Client: The target is an integrase from Spiribacter halobius: MSVARLNRLVEAVDDPELQEWLRGGLEAWRAGEDLDRALGLSGPQATKARDAAIRRCADLLDRDGALSTWAKAGHVEAAMKHYEGVVWPRRYSLPKRLADTPLKAALHEWMTMETANGVRPIRVQRALYEILCF

The starting design is a 71-residue minibinder: SEIERAIERVKRIGGIILLQLIQLLLDAKREGASDEEMEAIVSMIYNHLDAINALLEKMEEELRKEEEEES

How does it sit?

Consultant: All structures and binding changes here are computed predictions, not observations. On binder helix 1, L18, L19, I22, L25 and L26 cover a hydrophobic patch including target L6, L9, V10, L22 and L35. At either end, binder K11 pairs with target D14, and binder K29 with target D34 and D36. Helix 2 follows the target helix from Q19 to R30. Each variant builds on the best design so far, the parent sequence.

Client: Is the L19I, I22R, D27Q, N53L variant an improvement?

Consultant: No, it's predicted to be a large step backward, with no reliable pose. Binder I22 rests against target L6 and L22 in the parent, so burying arginine there may be costly. D27Q also removes the charge that pairs with target R91.

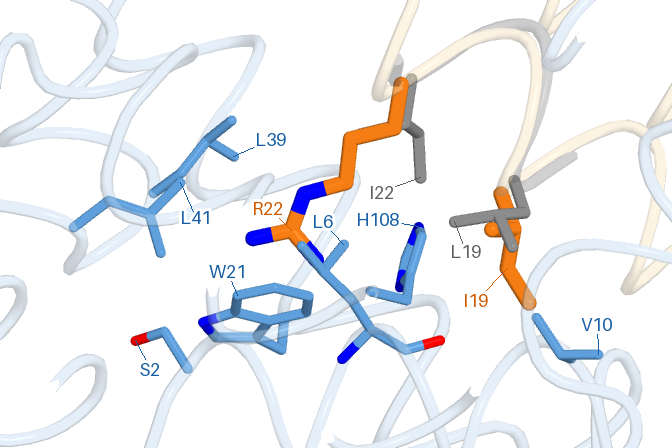
L19I and I22R on the parent's pose near target L6, V10 and H108, with old side chains gray, new ones orange and target residues blue. The close-ups each come from a single predicted structure, whose polar contacts are dashed; a bond that most other predictions lack is treated as absent in the text.

Client: How does E39L, L49V, N53V fare?

Consultant: Far worse in the prediction, which cannot place it confidently. Leucine cannot replace binder E39's salt bridge to target R30, nor valine N53's hydrogen bond to target Q19. The shorter V49 may also pack less well against target Q19 and R23.

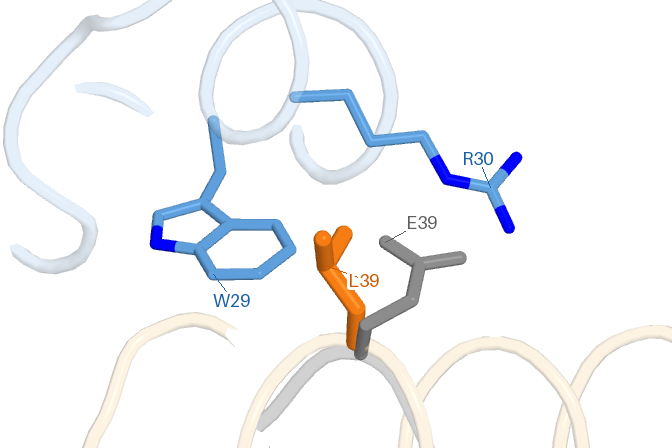
E39L on the parent's pose, beside target W29 and R30.

Client: Would L19Y, L25F, L49F, L56M be preferred?

Consultant: No, the parent is predicted to bind far better, and the variant's placement is uncertain. Three binder leucines, touching target V10, L35 and R23 among others, become aromatic. The rings may crowd the interface.

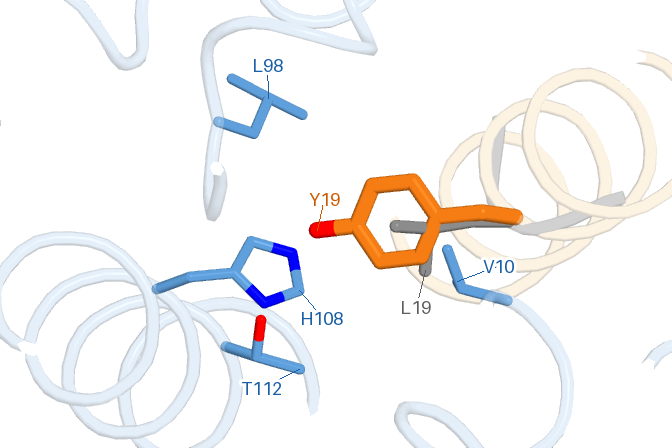
L19Y on the parent's pose, near target V10 and H108.

Client: Does G15I, L26W, D35Y improve binding?

Consultant: No, predicted binding is much worse, without a dependable pose. Binder G15 just grazes target L9, V10 and V13, while binder L26 nestles against target L35, L41 and A116. Added bulk may not fit at either site.

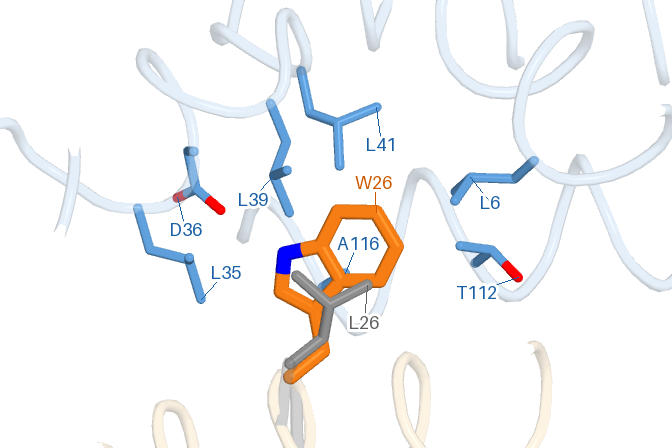
L26W on the parent's pose, among target L35, L41 and A116.

Client: Does I16K, E39D, S43P hold on more tightly?

Consultant: Seemingly not; its modelled grip loosens. Binder D39 keeps the salt bridge to target R30, but K16 loses isoleucine's packing against target P95 and K96. Hydrogen bonds to target Y92 and H108 also go, and proline may strain helix 2.

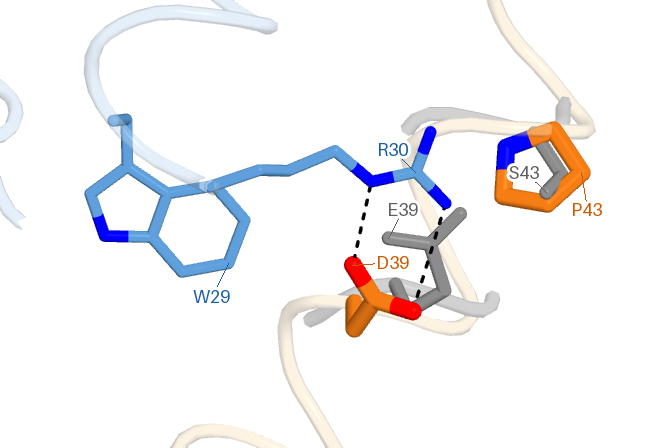
E39D and S43P beside target W29 and R30, with the parent laid onto the new pose.

Client: Is K11S, Y46W, N53H an improvement?

Consultant: No, it's a large predicted setback, with no trustworthy pose. Serine cannot form binder K11's salt bridge to target D14, and tryptophan may be too broad for Y46's place against target L26, E27 and R30.

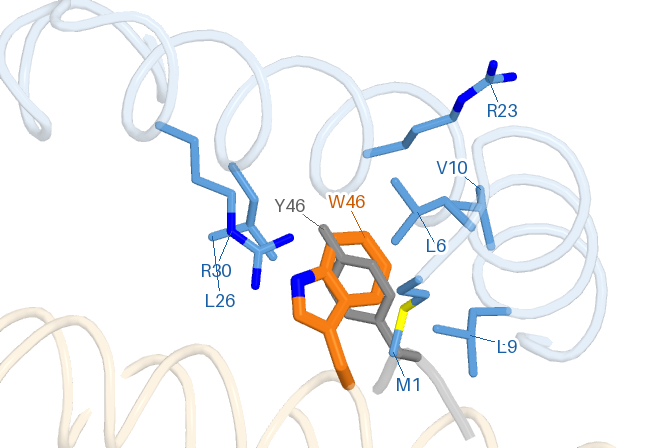
Y46W with target residues including R23, L26 and R30.

Client: How does I16V, L26M, E39A fare?

Consultant: Far worse, as computed, and the pose shifts. Binder A39 still touches target W29 but loses the salt bridge to target R30. Binder V16 leaves target P95 and K96, and M26 leaves target A116. These losses may add up.

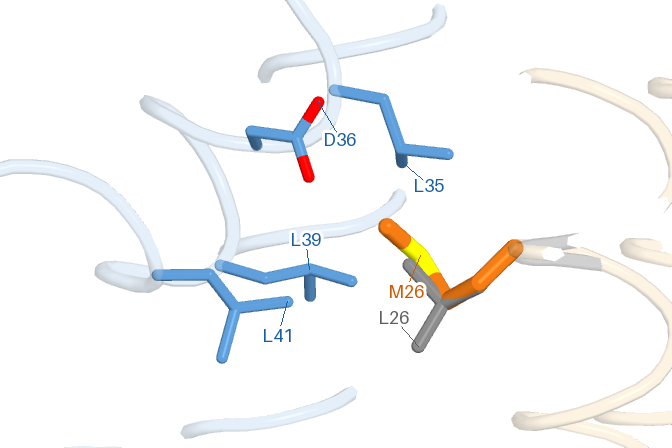
L26M near target L35 and L41, with the parent laid onto the new pose.

Client: Would L19I, L26F, Y46F be preferred over the parent sequence?

Consultant: No; neither is predicted to bind better. Binder I19 trades target H108 for L6, and F26 trades target A116 for L39. Binder F46 loses tyrosine's hydrogen bonds to target R23 and E27 but keeps its packing, suggesting the ring matters more than the hydroxyl.

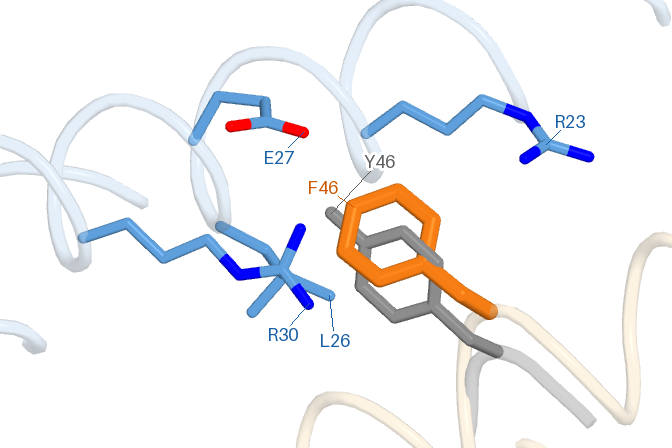
Y46F against target R23, L26, E27 and R30.

Client: Does L18K, E39L, D50E, N53M improve binding?

Consultant: No, it makes predicted binding much worse and leaves the pose unresolved. L18K brings a charge to target L9 and L22, probably a poor match, while E39L and N53M remove polar partners for target R30 and Q19.

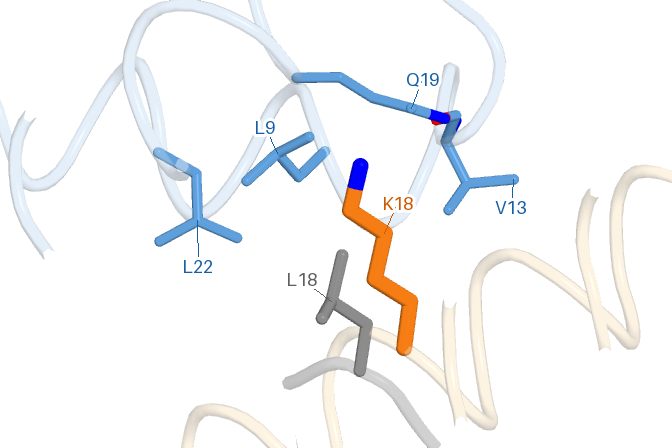
L18K on the parent's pose, near target L9, V13 and L22.

Client: Does K11I, Q20L, K29P hold on more tightly?

Consultant: Seemingly not; its computed grip loosens greatly, with no settled placement. The lysines pairing with target D14, D34 and D36 are gone, leucine cannot hydrogen-bond to target Y92's backbone as glutamine does, and proline may distort helix 1.

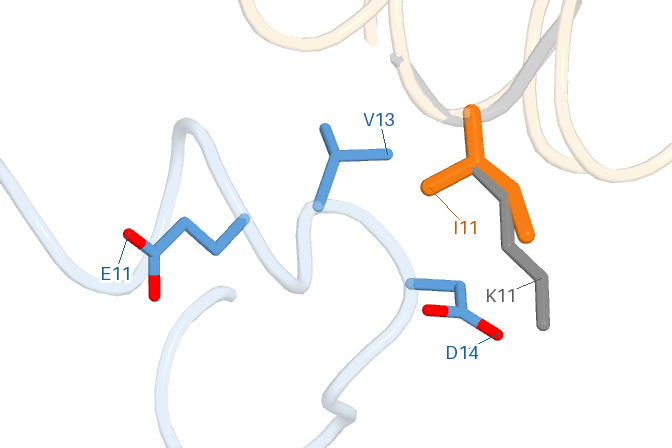
K11I on the parent's pose, near target V13 and D14.

Client: Is D35R, E39D, S43T an improvement?

Consultant: Yes, a predicted improvement, and it becomes the parent sequence. Binder D35 only brushes target W29, whereas R35 packs against it and hydrogen-bonds to the backbone of target W29 and R30. Arginine plausibly suits the exposed carbonyls at this helix end. Binder T43 adds a hydrogen bond to target R30 that serine lacks, and D39 keeps the salt bridge. No single change can be credited.

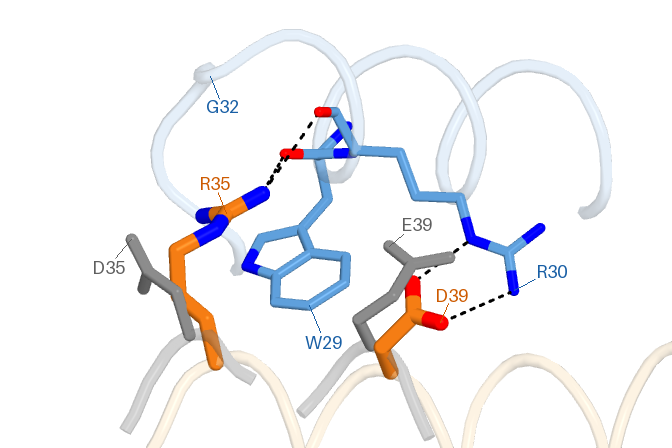
D35R and E39D beside target W29, R30 and G32.

Client: How does M38Q, Y46F, E61A fare against that parent?

Consultant: About equally in the prediction, so the parent stays. Binder Q38 touches target W29 as methionine does, F46 again keeps the ring's packing, and position 61 has no lasting contact either way.

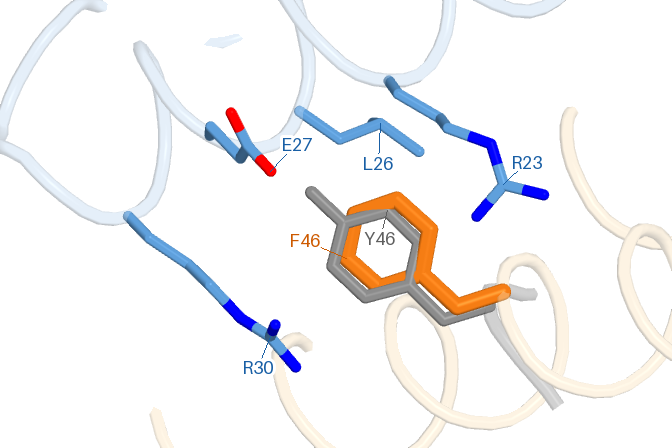
Y46F beside target R23, L26, E27 and R30.

Client: Would G15E, L19R, D27I be preferred?

Consultant: No, the parent is expected to bind better. Binder E15 gains packing and a hydrogen bond to target A12's backbone, but R19 loses target L6, and I27 gives up aspartate's bonds to target R91 and Y92. The losses may outweigh the gain.

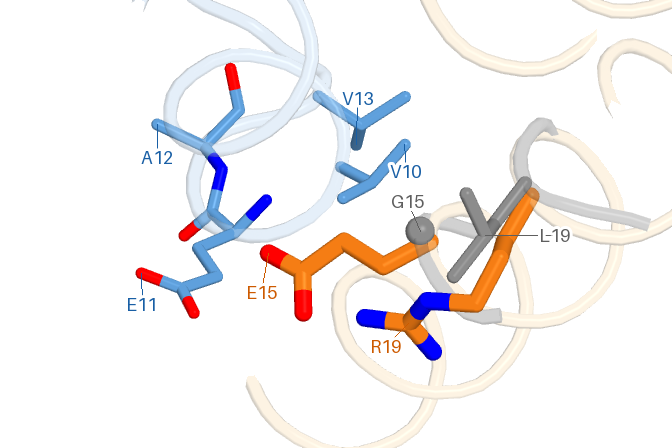
G15E and L19R near target V10 to V13, with the parent laid onto the new pose.

Client: Does G14A, L25A, V42A, L49A improve binding?

Consultant: No, modelled binding is far worse, and no convincing pose emerges. Binder L25 covers target L35, V42 covers target L26, W29 and R30, and L49 covers target Q19 and R23. Alanines probably leave gaps along both helices.

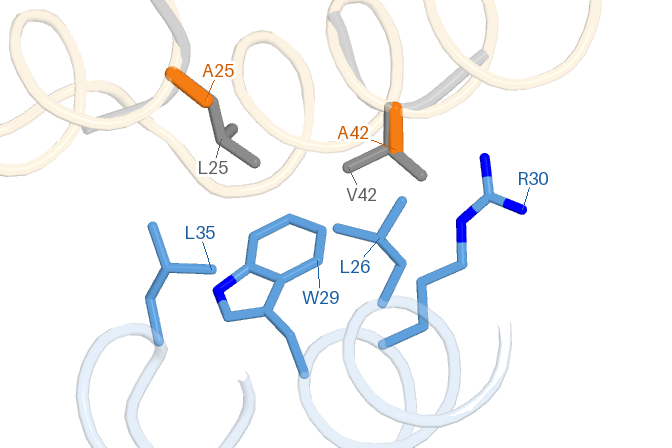
V42A and L25A on the parent's pose, near target L26, W29 and L35.

Client: Does K11Y, L19M, L25I, K29E hold on more tightly?

Consultant: Seemingly not; its predicted grip loosens sharply, and its position is unclear. K11Y removes the charge facing target D14, while K29E puts an acid beside target D34 and D36, where repulsion is likely.

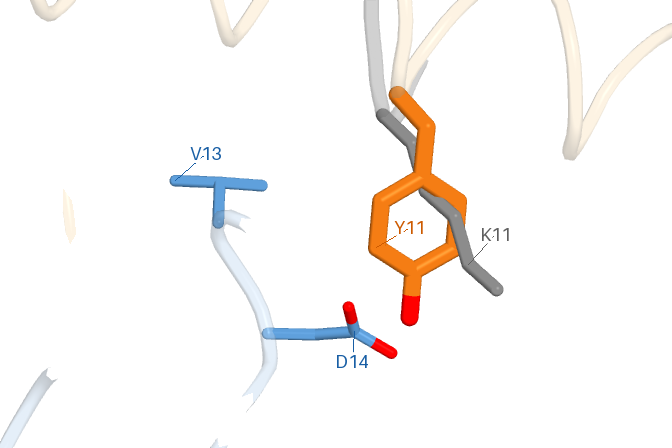
K11Y on the parent's pose, beside target V13 and D14.

Client: Is L18F, L19V, L25K, L26T an improvement?

Consultant: No, it's computed to be a big step backward, without a reliable pose. Four leucines facing the hydrophobic patch change together, and lysine and threonine probably cover target L35 and L41 poorly.

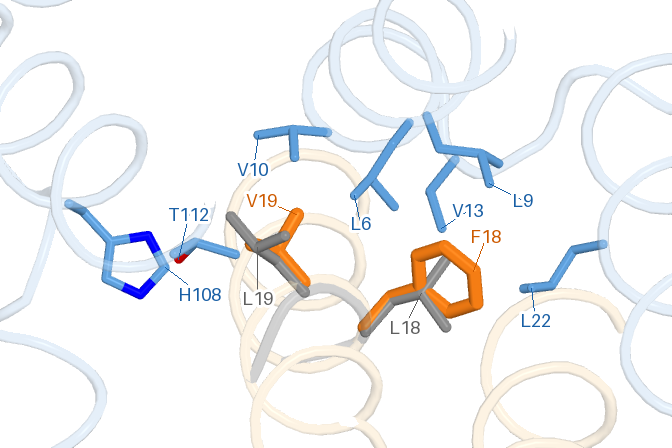
L18F and L19V on the parent's pose, near target L6, L9, V10 and L22.

Client: How does L24Q, R35K, D39E fare?

Consultant: About equally, as modelled, so it isn't carried forward. Binder K35 keeps a bond to target R30's backbone, and E39 keeps the salt bridge, suggesting like-charged replacements are tolerated. Binder Q24 meets target Y92 more fully than leucine, while T43 loses its hydrogen bond.

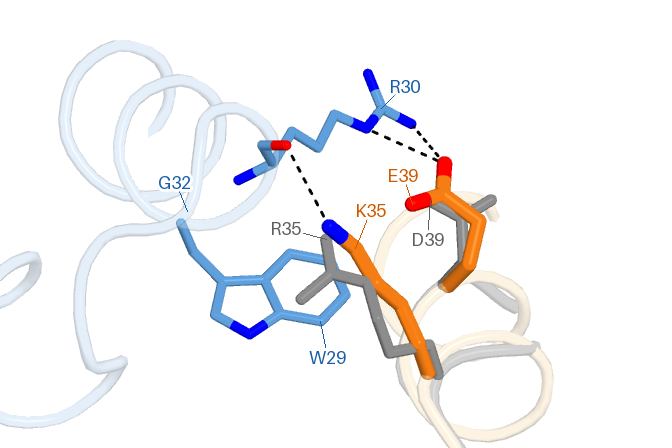
R35K and D39E beside target W29, R30 and G32.

Client: Would V10I, L19K, K29N, Y46F be preferred?

Consultant: Yes, it's predicted to bind better and becomes the parent sequence. Binder position 10 stays off the interface, and K19 keeps target V10 but loses L6. Binder N29 keeps target L35 but drops both salt bridges, and F46 packs without tyrosine's hydrogen bond. These contacts don't explain the gain.

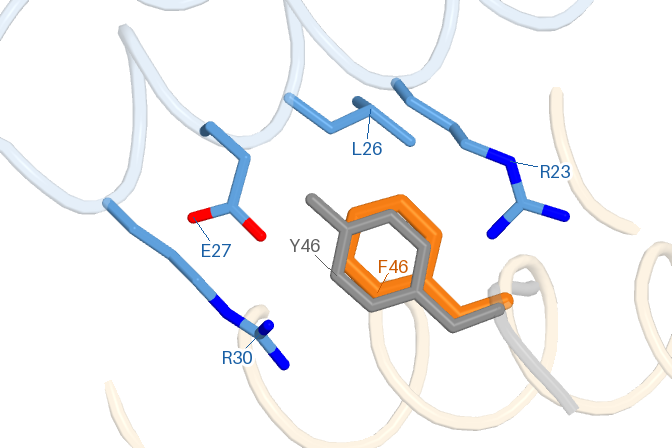
Y46F among target R23, L26, E27 and R30.

Client: Which design is best overall?

Consultant: That one, predicted to bind better than the start. It carries V10I, L19K, K29N, D35R, E39D, S43T and Y46F: SEIERAIERIKRIGGIILKQLIQLLLDANREGASREEMDAIVTMIFNHLDAINALLEKMEEELRKEEEEES

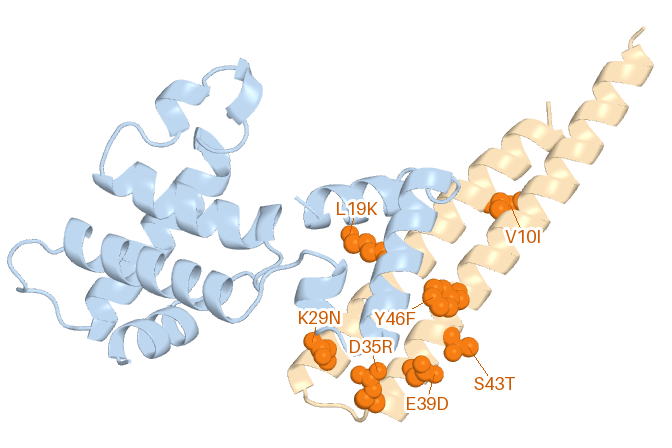
The final complex, with the target pale blue, the binder pale orange and side chains that differ from the start as orange spheres.

Client: What does this target want from a binder?

Consultant: The predictions favor aliphatic side chains at binder 18, 22 and 25 over the hydrophobic patch, leucine or perhaps phenylalanine at 26, and lysine at 11 opposite target D14. Binder 19 can accept lysine, and 29 asparagine.

On helix 2, they favor hydrophobic packing from V42, I45 and L49, with tyrosine or phenylalanine at 46. Around target W29 and R30, they favor a basic residue at binder 35, an acid at 39 and threonine at 43. Binder D50 and N53 supply polar partners for target R23 and Q19.

They disfavor prolines within the helices, shrinking the packing residues, charges at binder 18, 22 or 25, tryptophan at 26 or 46, an acid at 29, and nonpolar residues at 39 or 53. Because the changes always come in groups, each preference is an inference.